# Editing a minibinder against a bacterial DUF1330 protein

The starting design is a 91-residue minibinder that lays two helices against a bacterial DUF1330 domain-containing protein. All structures and outcomes here come from a model's predictions, and none from experiment.

Target sequence: MSSDIPVYMVVNLTVQDAAAYRNYEKGFFAILKRYGGEFLTFDDAHITLEGSKPPNGRMIIFKFPSEEQATSWYADPEYQTLSEFRRQGTQLEYLTLLHGLPARA

Starting binder sequence: LTEFDRKADRFFYYVQANMTKEELEEFSDKINRLFDLLEEGYDQKEAIKKGKSKSITVSEKEIEELFNEIAGNDPIAKKYFDEVIYLIYYQ

A model of the two together, with the target as the first chain:
């Protein structure tokens, strides 16, 4: 592991074809765990307290122990094949990697 | 998203998020089978509402047996599961 800094994947999407998206959901967690990923939350009822660009649809957060694992996850051909169901079933606003803070010594 | 979609997602995300990689590998086929049965049951429920079917033929017992194998000792999983079952068989 080249880094002890976790990364957070923040996703905003709108589900347009729930059946197509379910095929993505069926395969998502196994691939996530293969790369040490941790699912944190999804939320269809999020509340924006301030700002002019509230998210729509679903917000999702999951985490990887390092950027290397996140980038390896995204580059995995099995994930990319699976992600075609997500592309077919959703309008994706972003799938964004956020760098976390280092852990206390 | 329908109410079924949201409640099914709540159930499956909760269950899978709380599994290790090894547990997901062990239970993957049963989880997918359970998802398929719940979806089929819901599709049958919707067909009844539209007058295109008379009954739900997907076995509630088989669904419950799969649930018990996957997460039967987790009361939070049971709560989420029961909410999905209610939409299919008891609404």
């Amino acid at each position: 592991m080249s880094s002890d800094i976790p990364v957070y994947m923040v996703v905003n999407l709108t589900v347009q074809d729930a059946a197509a998206y379910r095929n993505y959901e069926k395969g998502f967690f196994a691939i996530l765990k293969r790369y040490g990923g941790e699912f944190l939350t999804f939320d269809d009822a999020h509340i924006t307290l301030e700002g002019s660009k509230p998210p729509n649809g679903r917000m999702i957060i999951f985490k990887f122990p390092s950027e290397e694992q996140a980038t390896s996850w995204y580059a995995d051909p099995e994930y990319q094949t699976l992600s075609e169901f997500r592309r077919q079933g959703t309008q994706l606003e972003y799938l964004t990697l956020l760098h976390g803070l280092p852990a206390r010594a | 998203l329908t109410e079924f979609d949201r409640k099914a997602d709540r159930f499956f995300y909760y269950v899978q998020a709380n599994m290790t990689k090894e547990e997901l590998e062990e239970f993957s086929d049963k989880i997918n089978r359970l998802f398929d049965l719940l979806e089929e049951g819901y599709d049958q429920k919707e067909a009844i509402k539209k007058g295109k079917s008379k009954s739900i033929t997907v076995s509630e017992k088989e669904i419950e047996e799969l649930f018990n194998e996957i997460a039967g000792n987790d009361p939070i999983a049971k709560k989420y599961f029961d909410e999905v079952i209610y939409l299919i068989y008891y609404q």

On the binder's first helix, Tyr13 sits among the target's Phe29, Phe39 and Phe42 and hydrogen-bonds to its Tyr21, Glu25 and Arg58. On the second helix, binder Leu24 meets target Phe29 and Lys33, while binder Phe35, Asp36 and Glu39 face the target's helical residues Arg22 and Lys26.

Each candidate is made by editing the template, meaning the best binder so far, and is compared with it. Edited positions always belong to the binder.

## 1. Leu24Pro

Leu24, in the second helix, rests against target Phe29 and Lys33. What does proline do here?

Prediction: The edit is disfavored by the calculation, and the template stays. Pro24 keeps target Lys33 but loses Phe29, and binder Met19 loses its backbone hydrogen bond to that lysine. Lost packing and proline's tendency to disrupt helices probably outweigh new contacts from binder Phe12 and Asn32.

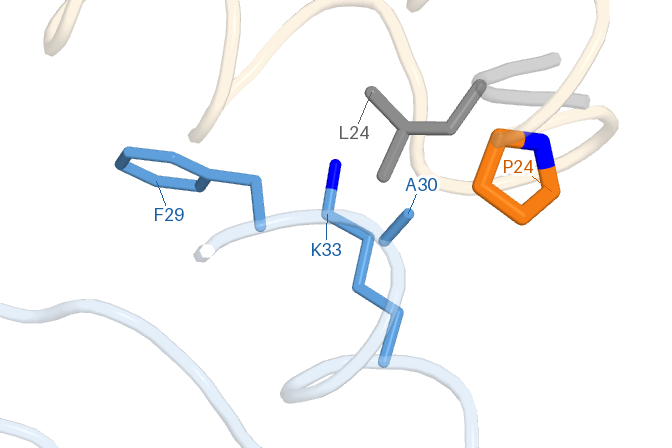
Leu24Pro beside target Phe29, Ala30 and Lys33, with the old side chain gray, the new one orange and target residues blue. Here and below, any dashes link polar atoms that lie close in one sampled model; the discussion ignores those that don't recur across predictions.

## 2. Ala17Met/Asn32Trp

First-helix Ala17 touches target Phe39 and hydrogen-bonds through its backbone to target Lys33; second-helix Asn32 only grazes target Lys26. How do larger side chains fare?

Prediction: Expected affinity is about the same, so neither edit is kept. Met17 retains the packing but loses the hydrogen bond, while Trp32 lies against target Glu25 and Lys26. Gain and loss may cancel.

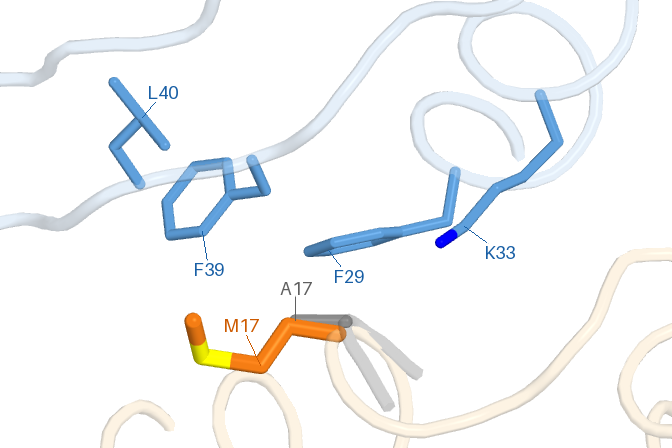
Ala17Met with target Phe29, Lys33, Phe39 and Leu40.

## 3. Arg10Phe

Arg10, in the first helix, leans on Phe42 in a target strand. What if it becomes aromatic?

Prediction: The calculation shows no clear preference, and Arg10 stays. Phe10 meets the same ring, while binder Tyr13 loses its hydrogen bond to target Arg58. Arginine's long side chain may already supply adequate packing.

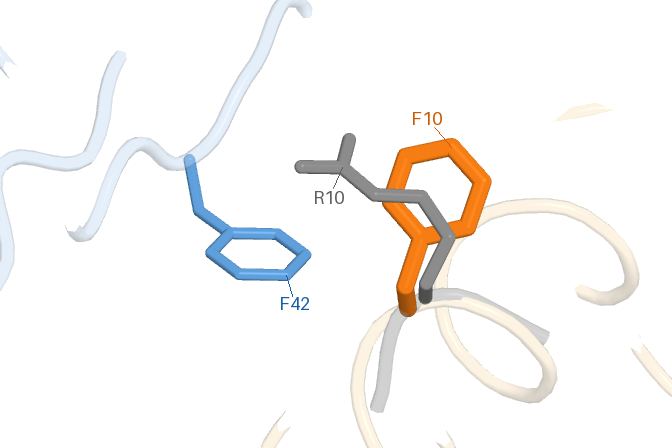
Arg10Phe next to target Phe42.

## 4. Leu1Phe/Phe35Val

Leu1, in the N-terminal loop, touches target Val15, and Phe35 lies across target Arg22 and Lys26. What follows from enlarging one and shrinking the other?

Prediction: This candidate is about as likely to bind, by the model, and is set aside. Phe1 adds target Ala18 and Arg58, whereas Val35 reaches only target Arg22, which loses its salt bridge to binder Asp5. The edits' separate effects are unresolved.

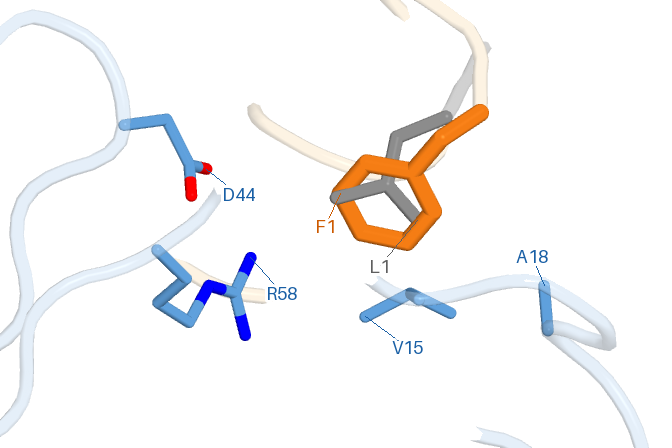
Leu1Phe among target Val15, Ala18, Asp44 and Arg58.

## 5. Asp9Ile/Arg10Pro

Both first-helix residues contact target Phe42, and Asp9 also pairs with target Arg58 while sitting near the like-charged target Glu25. What happens when both lose their charge?

Prediction: Computed binding hardly moves, and the template stands. Both replacements still touch target Phe42, but the ion pair goes, as do links from elsewhere in the binder to target Val15, Tyr21 and Arg22. Relief of charge repulsion might compensate, though the contacts do not explain why a helical proline is tolerated.

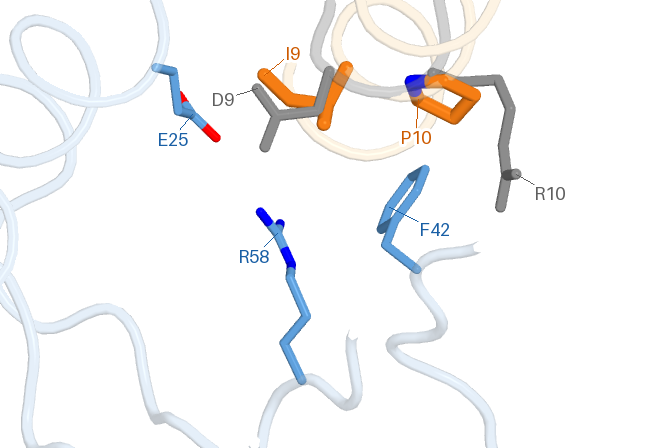
Asp9Ile/Arg10Pro with target Glu25, Phe42 and Arg58.

## 6. Lys21His/Asn32His

In the second helix, Lys21 lies against target Lys33 and Asn32 skims target Lys26. How do histidines compare?

Prediction: The pair is computed to be roughly neutral and is not adopted. Each histidine contacts its neighboring lysine, and they hydrogen-bond to the target backbone at Ala30 and Lys26, respectively. Such bonds may only repay the cost of displacing water.

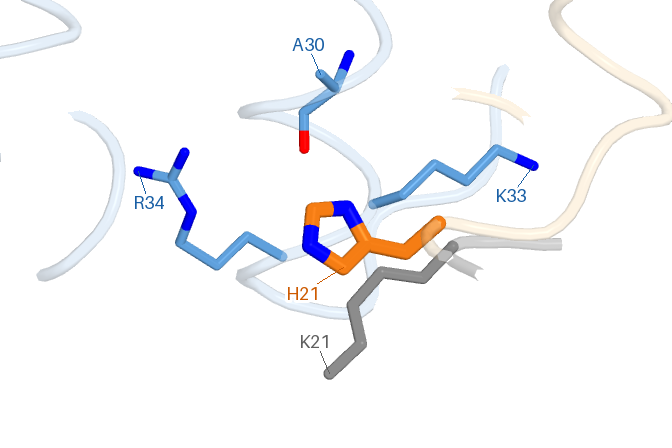
Lys21His near target Ala30, Lys33 and Arg34.

## 7. Gln16Arg/Met19Leu

First-helix Gln16 touches target Phe29, and the backbone of loop residue Met19 hydrogen-bonds to target Lys33. What comes of replacing both?

Prediction: No real change in affinity is expected, leaving the template as it is. Both contacts persist, probably because arginine can pack much as glutamine does and a backbone bond needs no particular side chain.

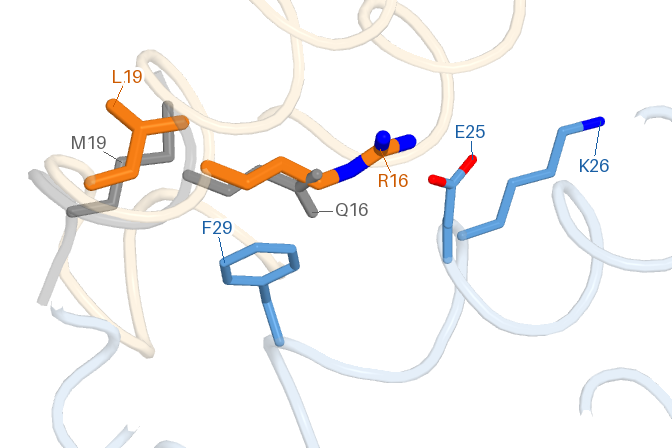
Gln16Arg/Met19Leu with target Glu25, Lys26 and Phe29.

## 8. Leu1Tyr

Leu1 contacts Val15 on a target strand. What does a ring bearing a hydroxyl do here?

Prediction: The candidate is predicted to bind about as tightly, so Leu1 remains. Tyr1 keeps target Val15, adds Ala18 and hydrogen-bonds to target Arg58. A chain end may be too mobile to profit from extra contacts.

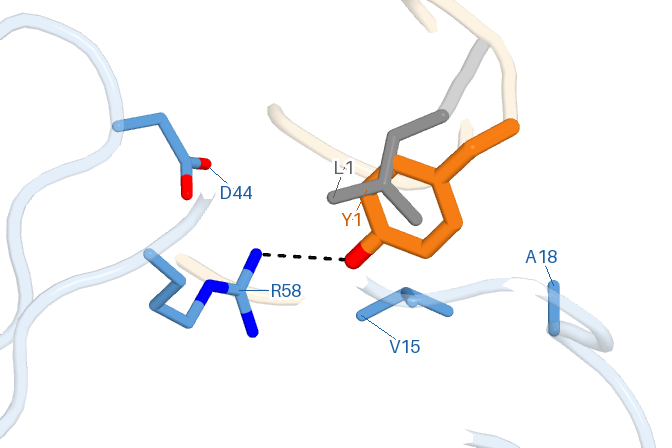
Leu1Tyr among target Val15, Ala18, Asp44 and Arg58.

## 9. Asn32Asp

Asn32 makes only glancing contact with target Lys26. Does a negative charge here matter?

Prediction: The calculation neither favors nor disfavors the edit, which is dropped. Asp32 stays just as marginal and forms no salt bridge, so the charge seems poorly placed to use the lysine.

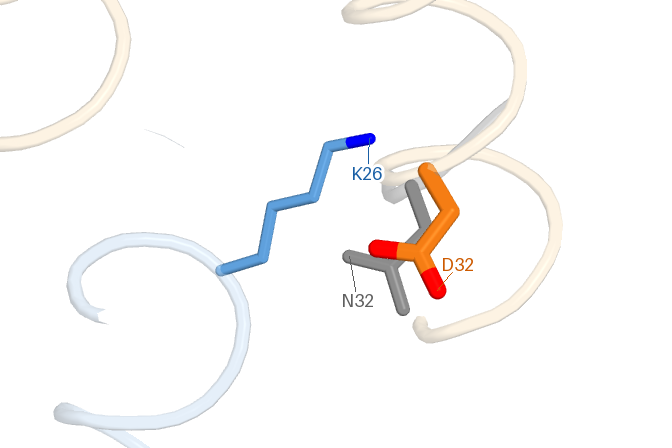
Asn32Asp beside target Lys26.

## 10. Phe35Trp

Phe35, in the second helix, covers target Arg22 and Lys26. How does a larger aromatic side chain fare?

Prediction: This candidate is predicted to bind more tightly and becomes the template. Trp35 spans target Arg22, Glu25 and Lys26, and its broad indole ring probably covers more of their hydrocarbon stems. Elsewhere, binder Arg6 gains a salt bridge to target Asp44, which may contribute, while binder Tyr13 loses its hydrogen bond to target Tyr21.

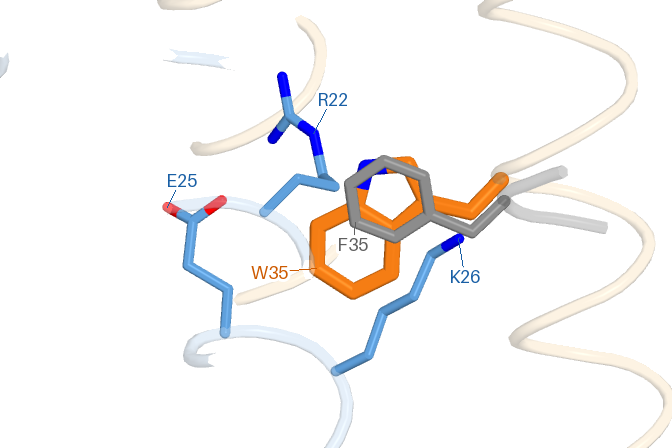
Phe35Trp with target Arg22, Glu25 and Lys26.

## 11. Tyr13Arg/Lys21Gln

In the new template, Tyr13 nestles among target Phe29, Phe39 and Phe42 and hydrogen-bonds to target Glu25 and Arg58. Binder Lys21 just brushes target Lys33. What happens when both change?

Prediction: The candidate is far less likely to bind, by the model, and is discarded. Gln21 settles against target Lys33. Arg13 forms a salt bridge with target Glu25 and a hydrogen bond with target Tyr21, but puts a positive charge among the phenylalanines and near target Arg58. Burying that charge in place of a ring is the likely cost, although neither edit is tested alone.

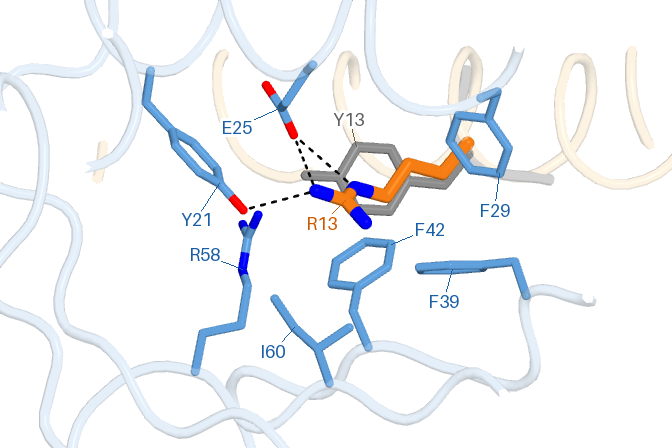
Tyr13Arg amid target Tyr21, Glu25, Phe29, Phe39, Phe42 and Arg58.

## 12. Leu1Lys

Leu1 still rests on target Val15. What is the effect of a positively charged side chain?

Prediction: Modelled affinity stays level, and the edit is not kept. Lys1 adds contact with target Tyr21 and Arg58 and pairs with target Glu25, but approaches the positive charges of target Arg22 and Arg58. Binder Asp5 also loses its salt bridge. These effects may balance, or the chain end may simply matter little.

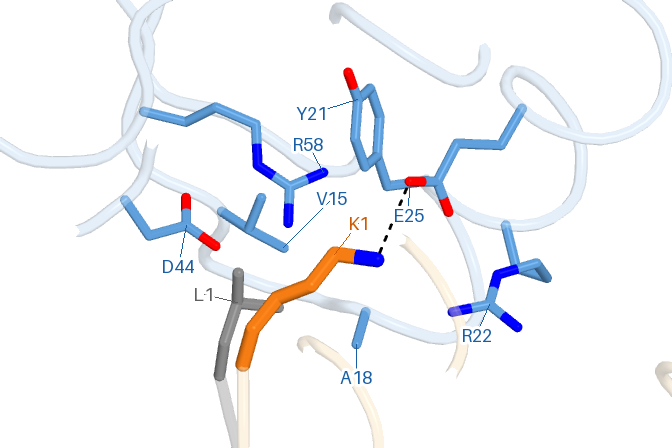
Leu1Lys with target Val15, Tyr21, Arg22, Glu25 and Arg58.

## 13. Arg6Lys/Asn32Tyr

First-helix Arg6 forms a salt bridge with Asp44 in a target loop, while Asn32 scarcely reaches target Lys26. How do lysine and tyrosine compare?

Prediction: The calculation rates them about equal to the template, which stays. Lys6 gives up the salt bridge, while Tyr32 lies along target Lys26 and hydrogen-bonds to its backbone. Binder Glu39 also pairs with that lysine, and the backbone of binder Gln16 bonds to target Lys33. The gains may offset the loss.

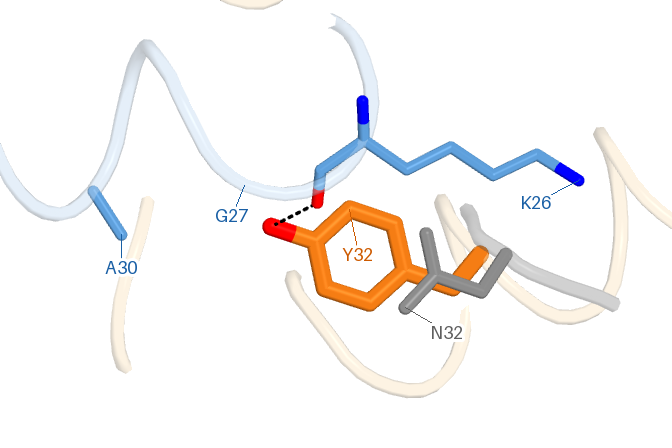
Asn32Tyr near target Lys26, Gly27 and Ala30.

## 14. Asn32Gln

Asn32 sits at the fringe of target Lys26. What does lengthening it by one carbon do?

Prediction: Little changes in expected affinity, and Asn32 is retained. Gln32 makes fuller contact with the lysine, which also gains a salt bridge to binder Glu39. The position appears too peripheral for this to count.

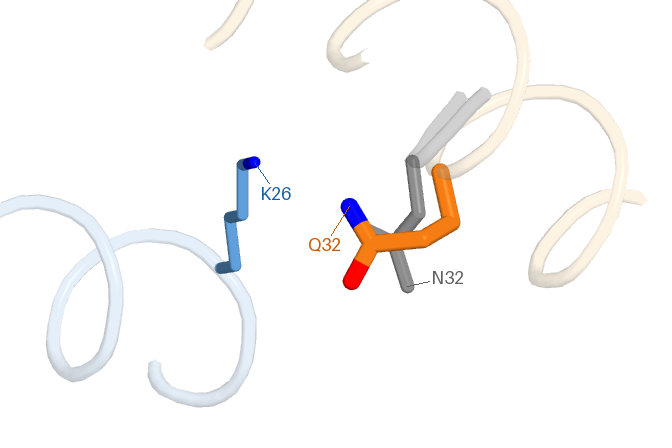
Asn32Gln beside target Lys26.

## 15. Asp36Ser

Asp36, in the second helix, forms a salt bridge with target Lys26. What if it becomes small and neutral?

Prediction: Binding is about equally likely, by the model, so the template holds. Ser36 hardly reaches the lysine, but binder Glu39 takes up the salt bridge, plausibly standing in for the lost charge.

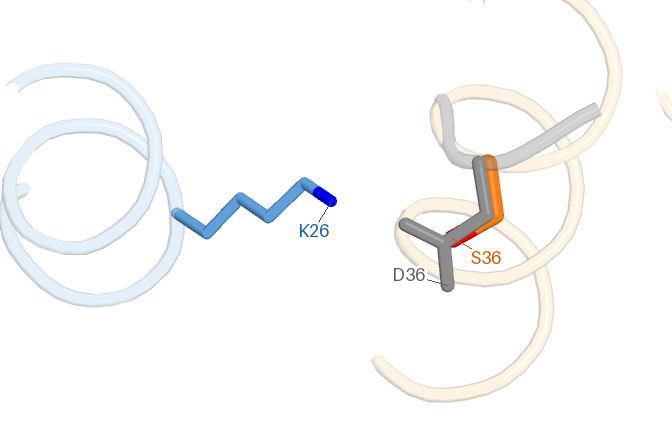
Asp36Ser facing target Lys26.

## 16. Gln91Asn

Gln91, at the binder's C-terminus, has no lasting contact with the target. Does shortening it matter?

Prediction: The edit is computed to be essentially neutral and is left behind. Asn91 makes no consistent contact either, presumably because it lies away from the interface.

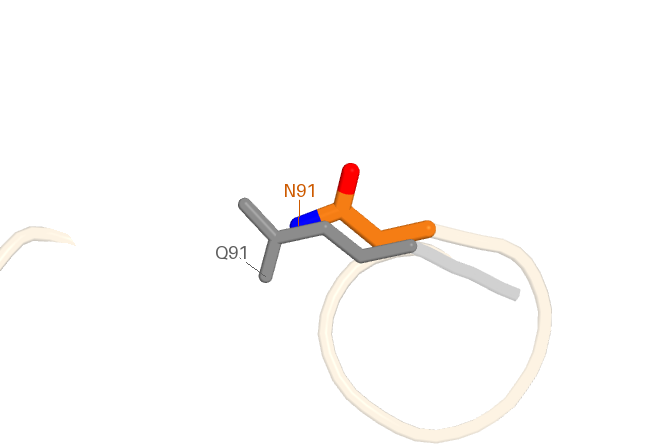
Gln91Asn, with no target residue close enough to draw.

## 17. Arg10Lys/Asp36Thr

Arg10 touches target Phe42, and Asp36 pairs with target Lys26. How do lysine and threonine fare?

Prediction: Predicted binding is much the same, and neither edit carries forward. Lys10 preserves the packing, Thr36 hydrogen-bonds to target Lys26, and binder Glu39 again supplies a salt bridge. Similar interactions seem to replace the old ones.

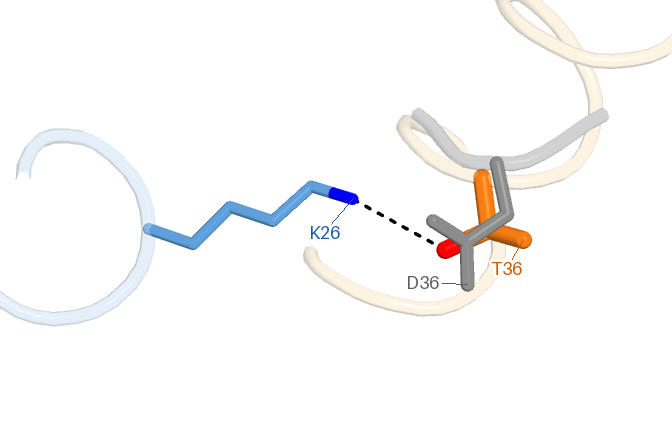
Asp36Thr beside target Lys26.

## 18. Asp36Glu

Asp36 offers its negative charge to target Lys26. What happens with the same charge on a longer side chain?

Prediction: The calculation finds little difference, so Asp36 stays. Glu36 only grazes the lysine, which pairs with binder Glu39 instead. This suggests that the salt bridge need not come from position 36.

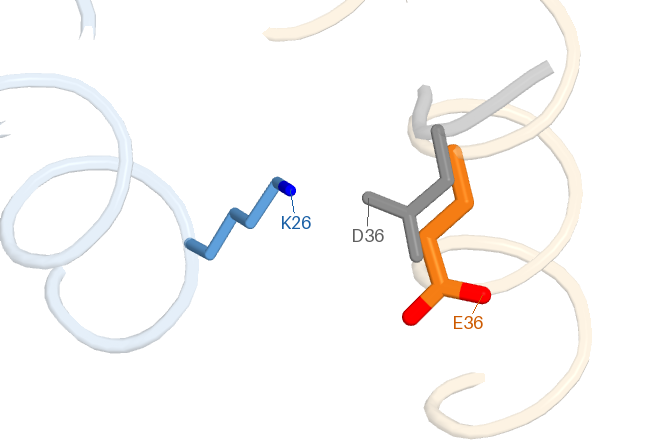
Asp36Glu near target Lys26.

## 19. Gln16Met/Glu39Val

Gln16 rests against target Phe29, and second-helix Glu39 forms a salt bridge with target Arg22. What follows when both become nonpolar?

Prediction: The pair is expected to enhance affinity, and this candidate becomes the template. Met16 lies on target Phe29 and Val39 against target Arg22, with the salt bridges from binder positions 39 and 6 both gone. Methionine may suit the aromatic ring better, and valine may cover the arginine's stem at less cost in shed water. Neither edit is isolated, so the credit belongs to the pair.

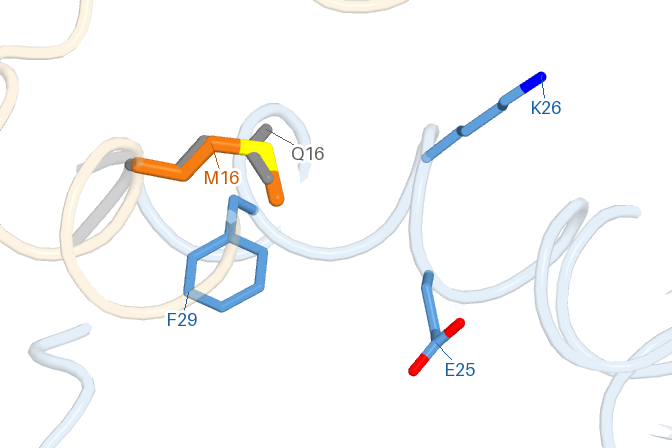
Gln16Met with target Glu25, Lys26 and Phe29.

## The best design and what the target wants

The best design carries Gln16Met/Phe35Trp/Glu39Val. By the model, it is far more likely to bind than the starting design, and its interface is predicted with confidence.

Final binder sequence: LTEFDRKADRFFYYVMANMTKEELEEFSDKINRLWDLLVEGYDQKEAIKKGKSKSITVSEKEIEELFNEIAGNDPIAKKYFDEVIYLIYYQ

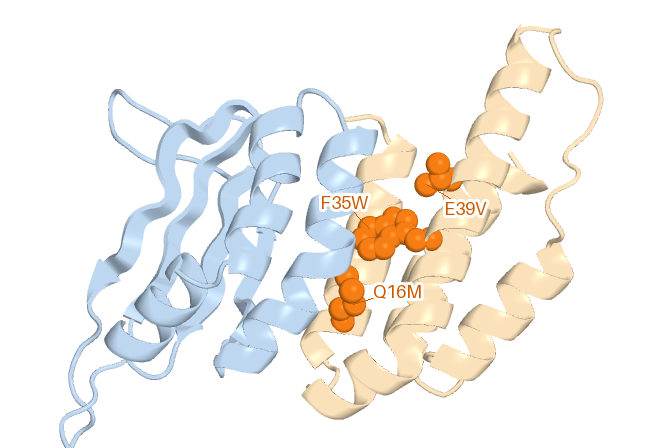
The whole final complex, with the target pale blue, the binder pale orange and side chains that differ from the start as orange spheres.

The predictions favor a binder that covers two neighboring surfaces. At the target's aromatic patch of Phe29, Phe39 and Phe42, they favor binder Tyr13, whose ring packs while its hydroxyl can meet the polar rim, supported by binder Leu24. Along the target's Arg22, Glu25 and Lys26, they favor a broad aromatic side chain, binder Trp35, even though that surface is charged. Nonpolar side chains at binder positions 16 and 39, one on each surface, are favored together.

Binder positions 1, 10, 32 and 36 accept varied side chains with little computed change, so an added hydrogen bond or salt bridge there is no assurance of progress. The predictions argue against proline at binder position 24 and, judging from a paired edit, against trading binder Tyr13 for a positive charge beside target Arg58.